Designing an antibody against the acid stress chaperone HdeB

How does an antibody grip a surface rich in arginine and lysine? These side chains are long, flexible and comfortable in water, and pairing them with acids means stripping some water from both partners. At this site they lie among helices and loops, mixed with acidic and nonpolar residues, so a binder has to match both charge and shape.

Our target is the acid stress chaperone HdeB from Nitrobacteraceae: MRMSKLIAAMLAASLLAWSQAAAEDKMVVDMSKMTCGELTKLGFQDFAGVTMWLSGYYNASVRNTTIDLYQFAQAAKTVKDFCATSPRATVMSAAERALGIKMPRARS

We start from this antibody Fv, a pair of heavy-chain and light-chain variable domains: VH: QVQLQESGPGLVKPSETLSLTCTVSGGSISNRADLWTWIRQSPGKGLEWIGHINDDGDTNYNPSLKSRLTISIDTSKTQFSLKLSSVTAADTAIYYCVRDRYPIGLDIWGQGTMVTVSS VL: DIQMTQSPSSLSASVGDRVTITCQASQDKKIKVNWYQQKPGKAPKLLIYDTSKLHTGVPSRFSGSGSGTDFTFTISSLQPEDIATYFCQHSDDDNSAFGGGTKVEIK

Computed backbone of the complex, before any changes:
């Protein structure tokens, strides 16, 4: 039940961003530029949404369709711990450094 | 088994560029958990962090040195390098290359190389 | 940027003594501190990371603690081989700073 509400919140946030873009003023986030300082100020739902998005972004790049939710929670905590001491790092670089993984790079 | 070794001239004339290379052996230089780091040590300033680079070439520099400093990486040679321009006697120090591995920190050090800035 | 003020600059103690070295951060940014030992002519060696965790192979007589701005490093029973200079260090995503060092000698 709790995971279902988090997934629904993430989907609702995505739909709202799409709708507002059509209305001129946009709620567009470039995830490659989100900082650890911004991440650590988020409430639980937004933190879970960002970290799940990062997980999906990474796992798609390595063709992984499975997720262990306990390992995910631990990875999210590891990134949060890194971010607590590195507020100017981007969240993607934090995930790379703290987890030892390579995130796909944005197109130039 | 990972070892780091500094190399470069031990004597540099004032106003010229100090240039050092660190060769990494016994392991990969391409781990995202690692920052490849330069640190120097002098009697007057003790240990001073110079800067670091990751395997994609992203750098962070000590603000006091940033205007004179370039750190580069060559992953095909398993090397990273330091260039410090416009040197003075204040840049005389032992220079170390060091691995910074999350969450541990500066866990593998080169033996250090003395660089003297003198006419 | 955070400066680390380390004290004392030197100390002399007898074998078996408890030795305490302190570092004070210039700001409370919930930092973590590492501690290093350097013997003459050698590169520094990591002893304590993440404020209180022993690095692999480090004897249990070494310990670290602290939070906020105040951090301590302790040798519970000084041994002759502990003659060295000790440094604290803080780092974040784009900077790092060391304390000035504490030279430890045997009386």
């Amino acid at each position: 039940m709790r995971m279902s509400k988090l997934i629904a919140a993430m989907l609702a946030a995505s739909l709202l961003a799409w709708s507002q873009a059509a209305a001129e003023d946009k709620m567009v986030v470039d995830m490659s530029k989100m900082t650890c300082g911004e991440l650590t100020k988020l409430g639980f739902q937004d933190f879970a949404g960002v970290t799940m998005w990062l997980s999906g972004y990474y796992n798609a790049s390595v063709r992984n369709t499975t997720i262990d939710l306990y390992q995910f929670a631990q990875a999210a905590k590891t990134v949060k711990d890194f971010c607590a001491t590195s507020p100017r790092a981007t969240v993607m670089s934090a995930a790379e450094r703290a987890l030892g993984i390579k995130m796909p790079r944005a197109r130039s | 088994q990972v070892q780091l070794q500094e190399s470069g001239p031990g004597l540099v004339k004032p106003s010229e560029t100090l240039s050092l290379t660190c060769t990494v052996s016994g392991g990969s230089i391409s781990n995202r958990a690692d920052l490849w780091t330069w640190i120097r040590q002098s009697p007057g300033k003790g240990l001073e962090w110079i800067g670091h680079i990751n395997d994609d070439g992203d750098t962070n520099y000590n603000p006091s040195l940033k205007s004179r400093l370039t750190i580069s990486i060559d992953t095909s040679k398993t090397q990273f390098s330091l260039k410090l321009s416009s040197v003075t006697a204040a840049d005389t120090a032992i220079y170390y290359c060091v691995r910074d591995r999350y969450p541990i920190g500066l866990d593998i050090w080169g033996q250090g190389t003395m660089v003297t800035v003198s006419s | 940027d955070i400066q680390m003020t380390q004290s004392p600059s030197s100390l002399s103690a007898s074998v078996g003594d408890r030795v305490t070295i302190t570092c004070q951060a210039s700001q409370d940014k919930k930092i973590k501190v590492n501690w290093y030992q350097q013997k003459p002519g050698k590169a520094p060696k990591l002893l304590i990371y993440d404020t209180s965790k022993l690095h692999t192979g480090v004897p249990s007589r070494f310990s670290g603690s602290g939070s906020g701005t105040d951090f301590t490093f302790t040798i519970s029973s000084l041994q002759p081989e502990d003659i060295a200079t000790y440094f604290c260090q803080h780092s974040d995503d784009d900077n790092s700073a060391f304390g000035g060092g504490t030279k430890v000698e045997i009386k």

All the structures and binding changes here come from a model assessing predicted interfaces, and none is measured. Numbering runs sequentially along each chain, rather than following an antibody scheme. In each round a script makes substitutions in the best design so far, which we call the parent.

Round 1. We begin with heavy-chain D56Y, in CDR-H2, where the aspartate forms a salt bridge with target Arg105. The substitution is predicted to destabilize the complex severely. The variant has no reliable pose, so we cannot read its contacts, but an aromatic ring probably makes a poor replacement for the charge that pairs with the arginine.

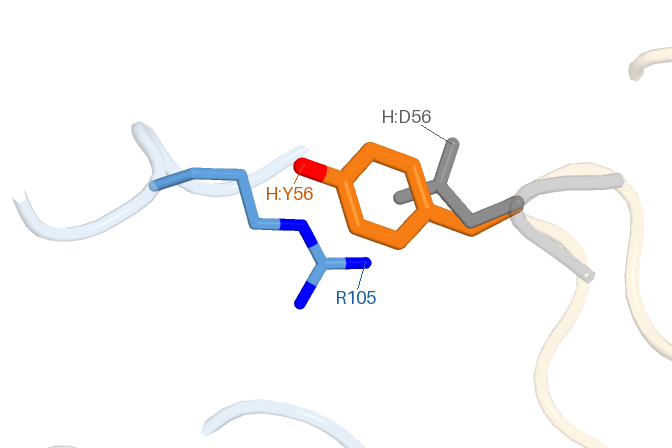
Heavy-chain D56Y near target Arg105, laid onto the parent's pose, with the old side chain gray, the new one orange and target residues blue. Throughout, dashed lines are the polar contacts of just the one model drawn; the description keeps to bonds found in a majority of the models.

Round 2. Heavy-chain D56N is a gentler change to the same partner of target Arg105. Again the model predicts strong destabilization and cannot settle on a pose. Asparagine keeps nearly the size and shape of aspartate, which suggests that the negative charge itself matters here.

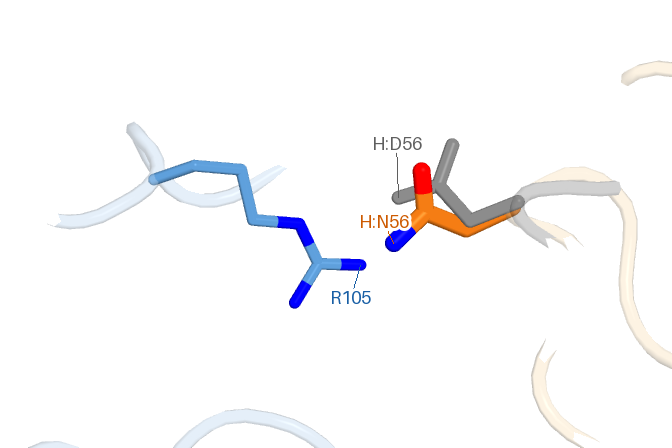
Heavy-chain D56N beside target Arg105, overlaid on the parent's pose.

Round 3. Now heavy-chain D56W comes with heavy-chain L35I, in CDR-H1. Asp56 pairs with target Arg105, while Leu35 rests against target Arg97. Together they are predicted to destabilize the complex greatly, leaving its geometry uncertain. Losing the acid could be explanation enough, given the earlier rounds, so we learn little about isoleucine.

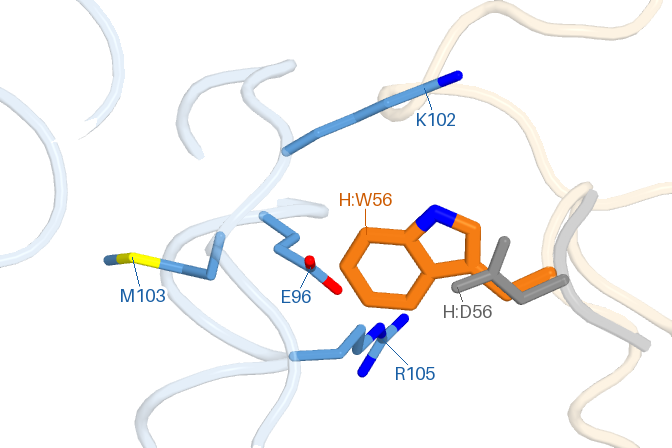
Heavy-chain D56W on the parent's pose, with target Glu96, Lys102, Met103 and Arg105.

Round 4. Heavy-chain D34V replaces a CDR-H1 aspartate that only grazes target Arg97. Predicted stability is essentially unchanged, and we keep the parent. Valine grazes the same arginine, while heavy-chain Asp56 gains a salt bridge to target Lys102 and light-chain Asp92 settles against target Ser86. This peripheral acid seems to contribute little.

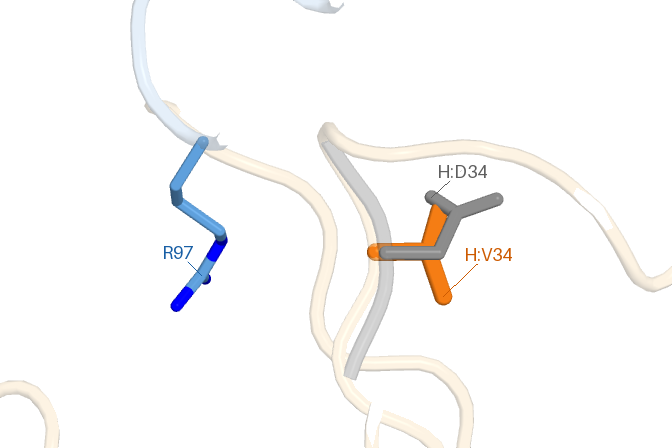
Heavy-chain D34V next to target Arg97.

Round 5. Heavy-chain D55E lengthens the CDR-H2 acid that pairs with target Lys102. The complex is predicted to be about as stable as before, so the parent stays. Glutamate makes no lasting contact with the target. Among other shifts, heavy-chain Asp100 gains a backbone hydrogen bond to target Arg97. Either the lost salt bridge is worth little, or these small adjustments make up for it.

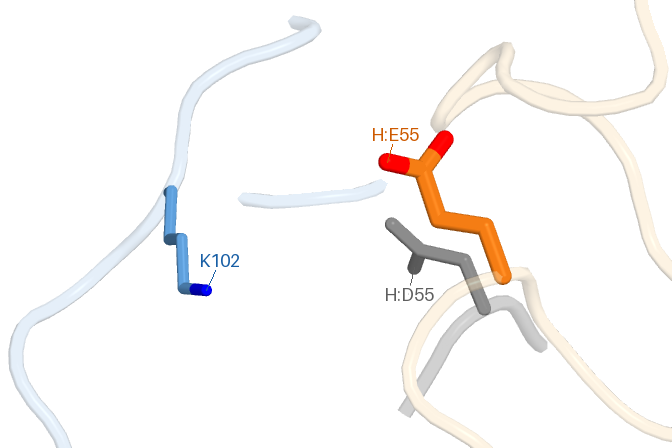
Heavy-chain D55E and target Lys102.

Round 6. Here we combine heavy-chain R32W with light-chain D94Q. Arg32, in CDR-H1, lies along target Glu96, Gly100, Ile101 and Lys102 and forms a salt bridge with Glu96, though it is also close to the positive Arg105. Asp94, in CDR-L3, pairs with target Arg88. A large destabilization is predicted, with no dependable pose. Each substitution removes a charged partner, and we cannot divide the blame.

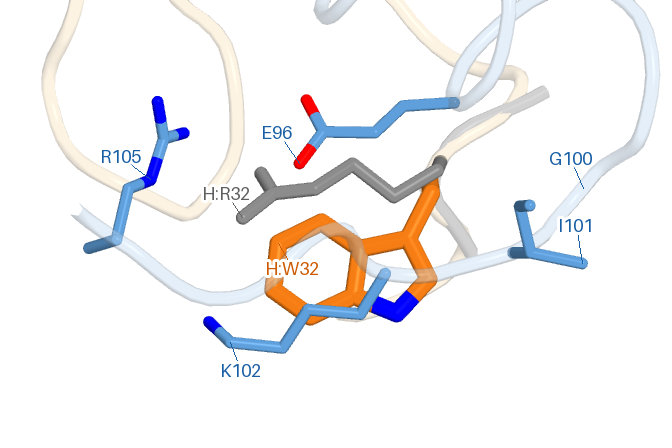
Heavy-chain R32W among target Glu96, Gly100, Ile101, Lys102 and Arg105.

Round 7. Heavy-chain R32E, on its own, reverses the charge that sits between target Glu96 and Arg105. It is predicted to destabilize the complex sharply, and the model finds no convincing placement. An acid might seem suited to so basic a site, but this one would face Glu96, and it probably also gives up the packing of the long arginine side chain.

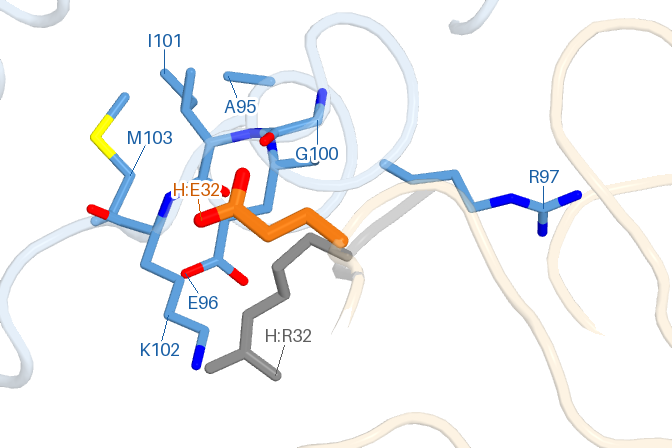
Heavy-chain R32E laid onto the parent's pose, with target residues including Glu96, Gly100, Ile101 and Lys102.

Round 8. Heavy-chain D58Y changes a CDR-H2 aspartate that makes only glancing contact with target Arg105. The predicted result is a far less stable complex, without a trustworthy pose. So faint a contact does not explain the loss. Perhaps the acid helps attract Arg105, or perhaps tyrosine is too bulky here.

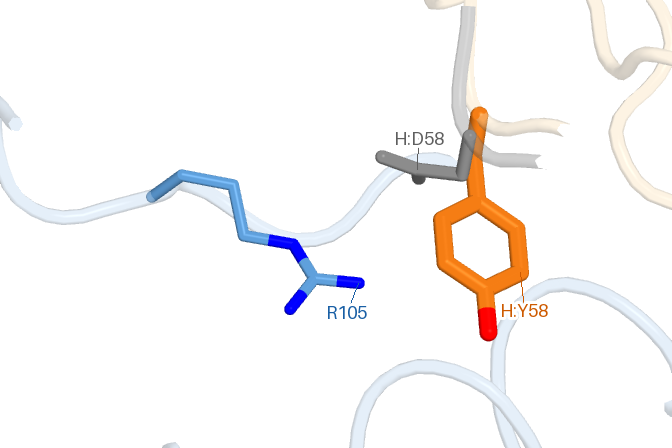
Heavy-chain D58Y near target Arg105.

Round 9. Next come heavy-chain R32Q and Y102K. Arg32 is the partner of target Glu96, and Tyr102, in CDR-H3, packs against target Phe82, Arg97 and Ala98. The pair is predicted to destabilize the complex heavily, and the pose is unresolved. Glutamine cannot form the salt bridge, and lysine would bring a positive charge toward Arg97. Either could be responsible.

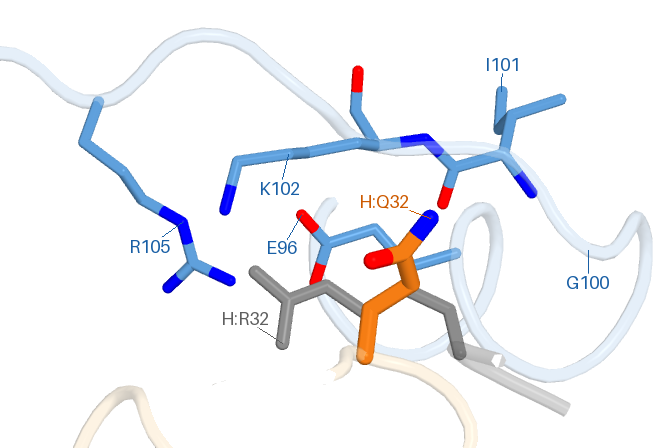
Heavy-chain R32Q with target Glu96, Gly100, Ile101, Lys102 and Arg105.

Round 10. Heavy-chain R32E and Y102H revisit the Glu96 salt bridge and the ring that lies against target Phe82, Arg97 and Ala98. Once more we see strong predicted destabilization and no clear pose. Because R32E does this alone, we cannot judge the histidine.

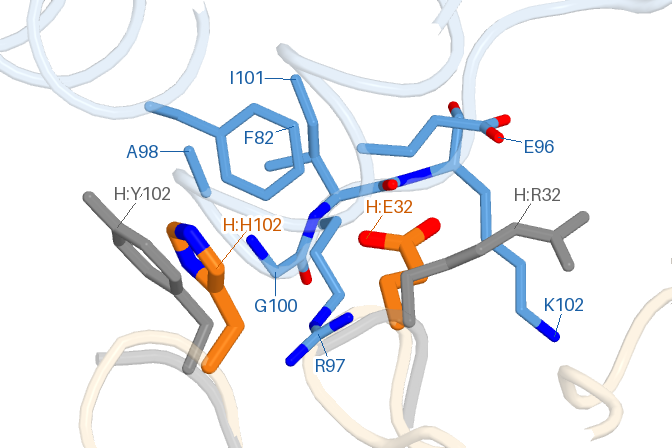
Heavy-chain R32E and Y102H on the parent's pose, with target residues including Phe82, Glu96, Arg97 and Ala98.

Round 11. We pair heavy-chain A33K, in CDR-H1, with light-chain K30S, in CDR-L1. Ala33 makes a backbone hydrogen bond to target Arg97, and Lys30 just brushes target Thr85. The combination is predicted to stabilize the complex, and it becomes the parent. Lys33 keeps the hydrogen bond and adds packing against target Gly100, while Ser30 lightly touches target Ala84 and Thr85. Nearby, heavy-chain Asp56 gains a salt bridge to target Lys102, and heavy-chain Arg32 stops packing on that lysine. The longer side chain at 33 may cover more surface, and removing the light-chain lysine may ease repulsion from a basic site, but neither change is tested alone.

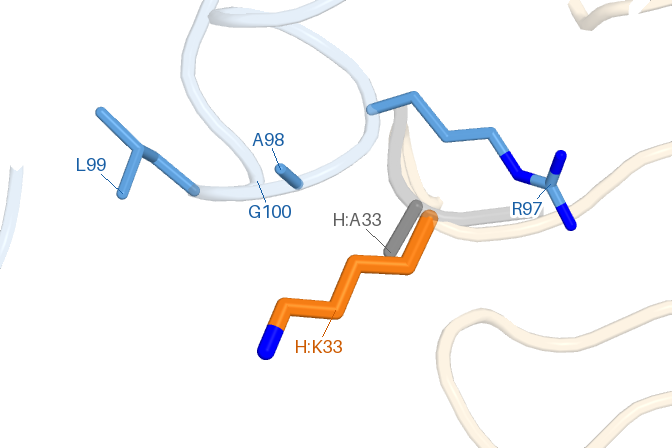
Heavy-chain A33K beside target Arg97, Ala98, Leu99 and Gly100.

Round 12. Light-chain D92S replaces a CDR-L3 aspartate that packs against target Ser86 and forms a salt bridge with target Arg88. The model predicts that it stabilizes the complex, and we carry it forward. Serine merely skims target Thr85 and Ser86, so added contact is not the explanation. Light-chain Asp93 and Asp94 follow immediately, and Asp94 already serves Arg88. Removing an acid from this cluster may relieve repulsion or lower the cost of shedding water.

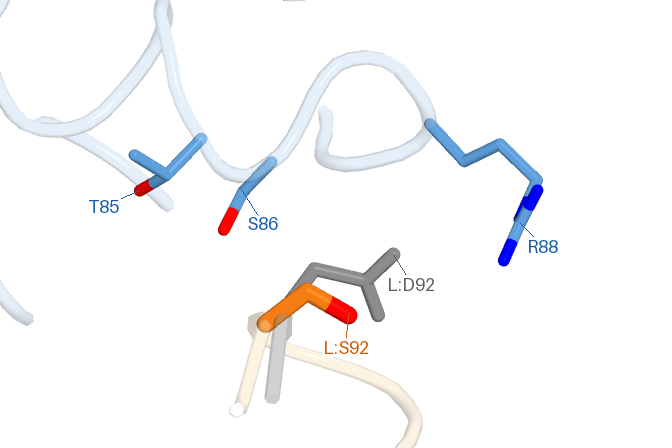
Light-chain D92S with target Thr85, Ser86 and Arg88.

Round 13. Heavy-chain Y102N arrives with light-chain D94E, changing the ring against target Phe82, Arg97 and Ala98 and the acid paired with target Arg88. This is predicted to destabilize the complex greatly. Asn102 still meets Phe82 and Arg97 and hydrogen-bonds to the Arg97 backbone, but loses Ala98. Glu94 keeps the salt bridge and adds contacts with target Pro87 and the Arg88 backbone. Meanwhile light-chain Asp93 leaves target Ser86 and Ala89 for Arg97, and light-chain Asp1, in the framework, loses its salt bridge to Arg88. Both the missing ring and the rearranged light-chain contacts are plausible causes.

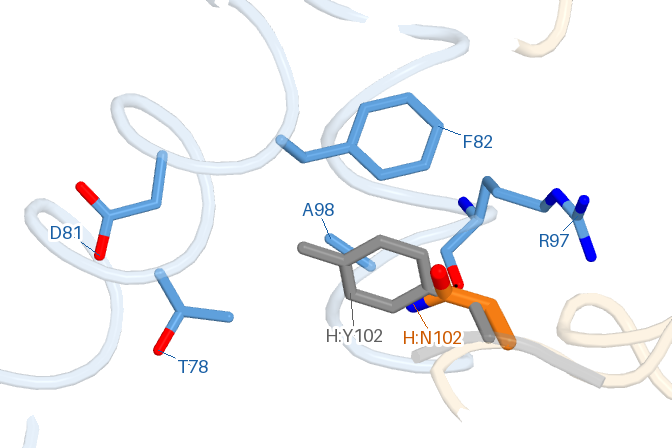
Heavy-chain Y102N with target Thr78, Asp81, Phe82, Arg97 and Ala98.

Round 14. Light-chain S92E puts an acid back where serine lightly touches target Thr85 and Ser86. The complex is predicted to be destabilized, so serine stays. Glu92 does form a salt bridge with target Arg88, but light-chain Asp1 loses its own. Serine has now outperformed both acids, consistent with Arg88 having enough negative partners already.

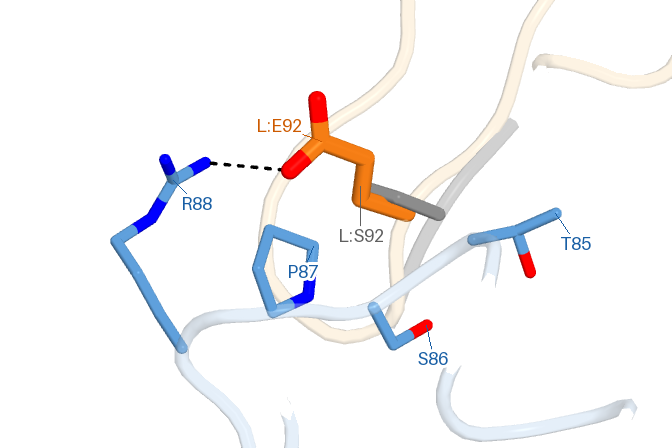
Light-chain S92E near target Thr85, Ser86, Pro87 and Arg88.

Round 15. Heavy-chain L35T and light-chain D94E alter the leucine against target Arg97 and the aspartate paired with target Arg88. The prediction is a major destabilization. Thr35 still touches Arg97, and Glu94 keeps its salt bridge while spreading across target Ser86, Pro87 and Arg88. As in round 13, light-chain Asp1 loses Arg88, and light-chain Asp93 trades packing on Ser86 and Ala89 for a salt bridge to Arg97. The recurrence casts suspicion on the longer acid, although threonine may also cover Arg97 less well than leucine.

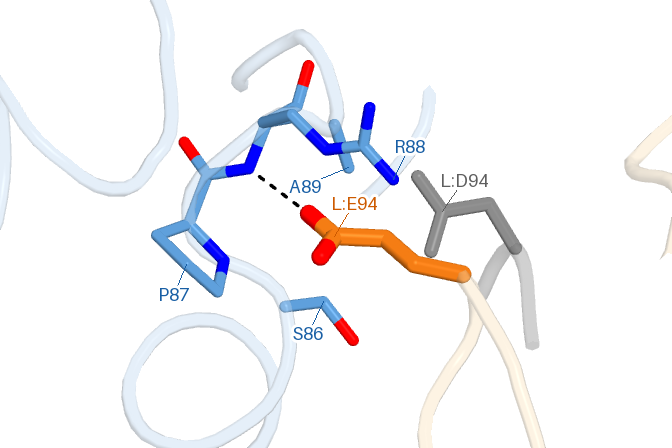
Light-chain D94E with target Ser86, Pro87, Arg88 and Ala89.

Round 16. Now we try heavy-chain K33Y and N54D. Lys33 makes its backbone hydrogen bond to target Arg97 and, in this parent, packs against target Leu99 and Gly100. Asn54, in CDR-H2, has no persistent target contact. The two are predicted to destabilize the complex. Yet Tyr33 keeps those contacts and adds target Ala98 and a hydrogen bond to the Leu99 backbone, while Asp54 stays out of contact. The contacts do not account for the loss, though another acid beside heavy-chain Asp55 and Asp56 could be costly.

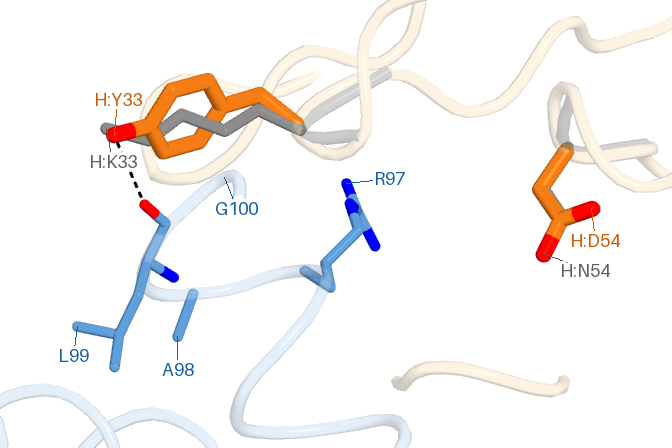
Heavy-chain K33Y and N54D, with target Arg97, Ala98, Leu99 and Gly100.

Round 17. Light-chain S30N changes a residue that just reaches target Thr85. The model predicts no appreciable change in stability, and the parent stands. Asparagine brushes target Ala84 and Thr85, suggesting that this edge position accepts either small, neutral side chain.

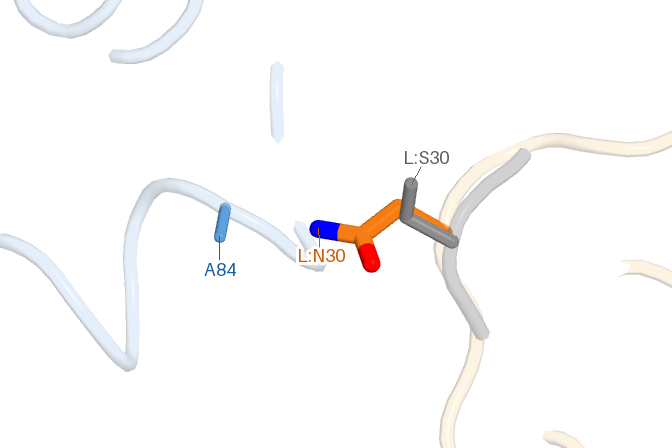
Light-chain S30N beside target Ala84.

Round 18. Light-chain D93N and D94E change neighbours in CDR-L3. Asp93 packs against target Phe82, Ser86 and Ala89, with a backbone hydrogen bond to Ser86, and Asp94 pairs with target Arg88. Together they are predicted to destabilize the complex. Asn93 keeps Phe82 and the backbone bond and adds a hydrogen bond to target Arg97, but loses the other packing. Glu94 retains the salt bridge and bonds to the backbone of target Arg88 and Ala89. However, light-chain Asp1 again loses Arg88, and heavy-chain Asp58 loses the salt bridge it makes to target Arg105 in this parent. Glutamate's extra contacts may come at the expense of others, though we never see it alone.

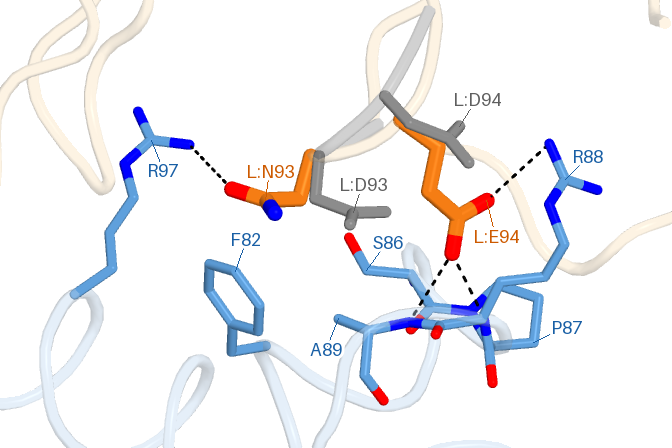
Light-chain D93N and D94E with target Phe82, Ser86, Pro87, Arg88, Ala89 and Arg97.

The best design is therefore the one from round 12, carrying heavy-chain A33K and light-chain K30S and D92S. Its interface is modelled with confidence, and its complex is predicted to be far more stable than the starting one.

Here is its sequence: VH: QVQLQESGPGLVKPSETLSLTCTVSGGSISNRKDLWTWIRQSPGKGLEWIGHINDDGDTNYNPSLKSRLTISIDTSKTQFSLKLSSVTAADTAIYYCVRDRYPIGLDIWGQGTMVTVSS VL: DIQMTQSPSSLSASVGDRVTITCQASQDKSIKVNWYQQKPGKAPKLLIYDTSKLHTGVPSRFSGSGSGTDFTFTISSLQPEDIATYFCQHSSDDNSAFGGGTKVEIK

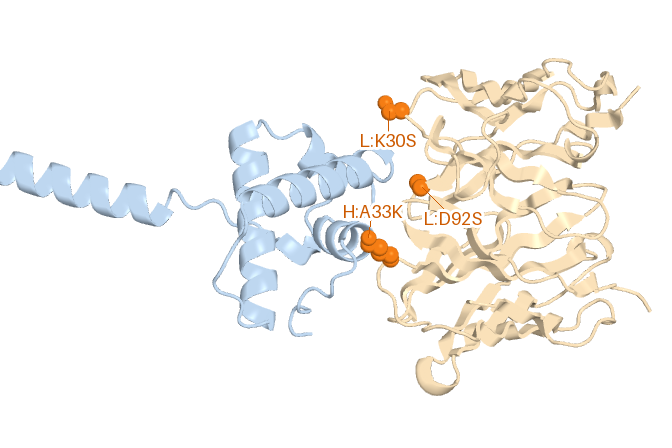
The whole final complex, with the target pale blue, the binder pale orange and side chains that differ from the start as orange spheres.

So what does this target want? The predictions favor charges in particular places. On the heavy chain, they favor Asp56 facing target Lys102 and Arg105, Asp58 near Arg105, and Arg32 paired with target Glu96. Target Arg97 is held by heavy-chain Leu35, Asp100 and the ring of Tyr102, which also meets target Phe82, although none of these three is changed in isolation. Heavy-chain Lys33 adds packing over target Leu99 and Gly100. On the light chain, the favored arrangement has Asp93 against target Ser86, Asp94 and Asp1 serving target Arg88, a small neutral serine at 92, and serine or asparagine at 30.

The predictions argue against neutralizing heavy-chain Asp56, reversing the charge of heavy-chain Arg32, putting tyrosine at heavy-chain 58, or returning an acid to light-chain 92. Less directly, they also disfavor lengthening light-chain Asp94. Even on this basic surface, they favor a few well-placed acids over crowding more of them around the same arginine.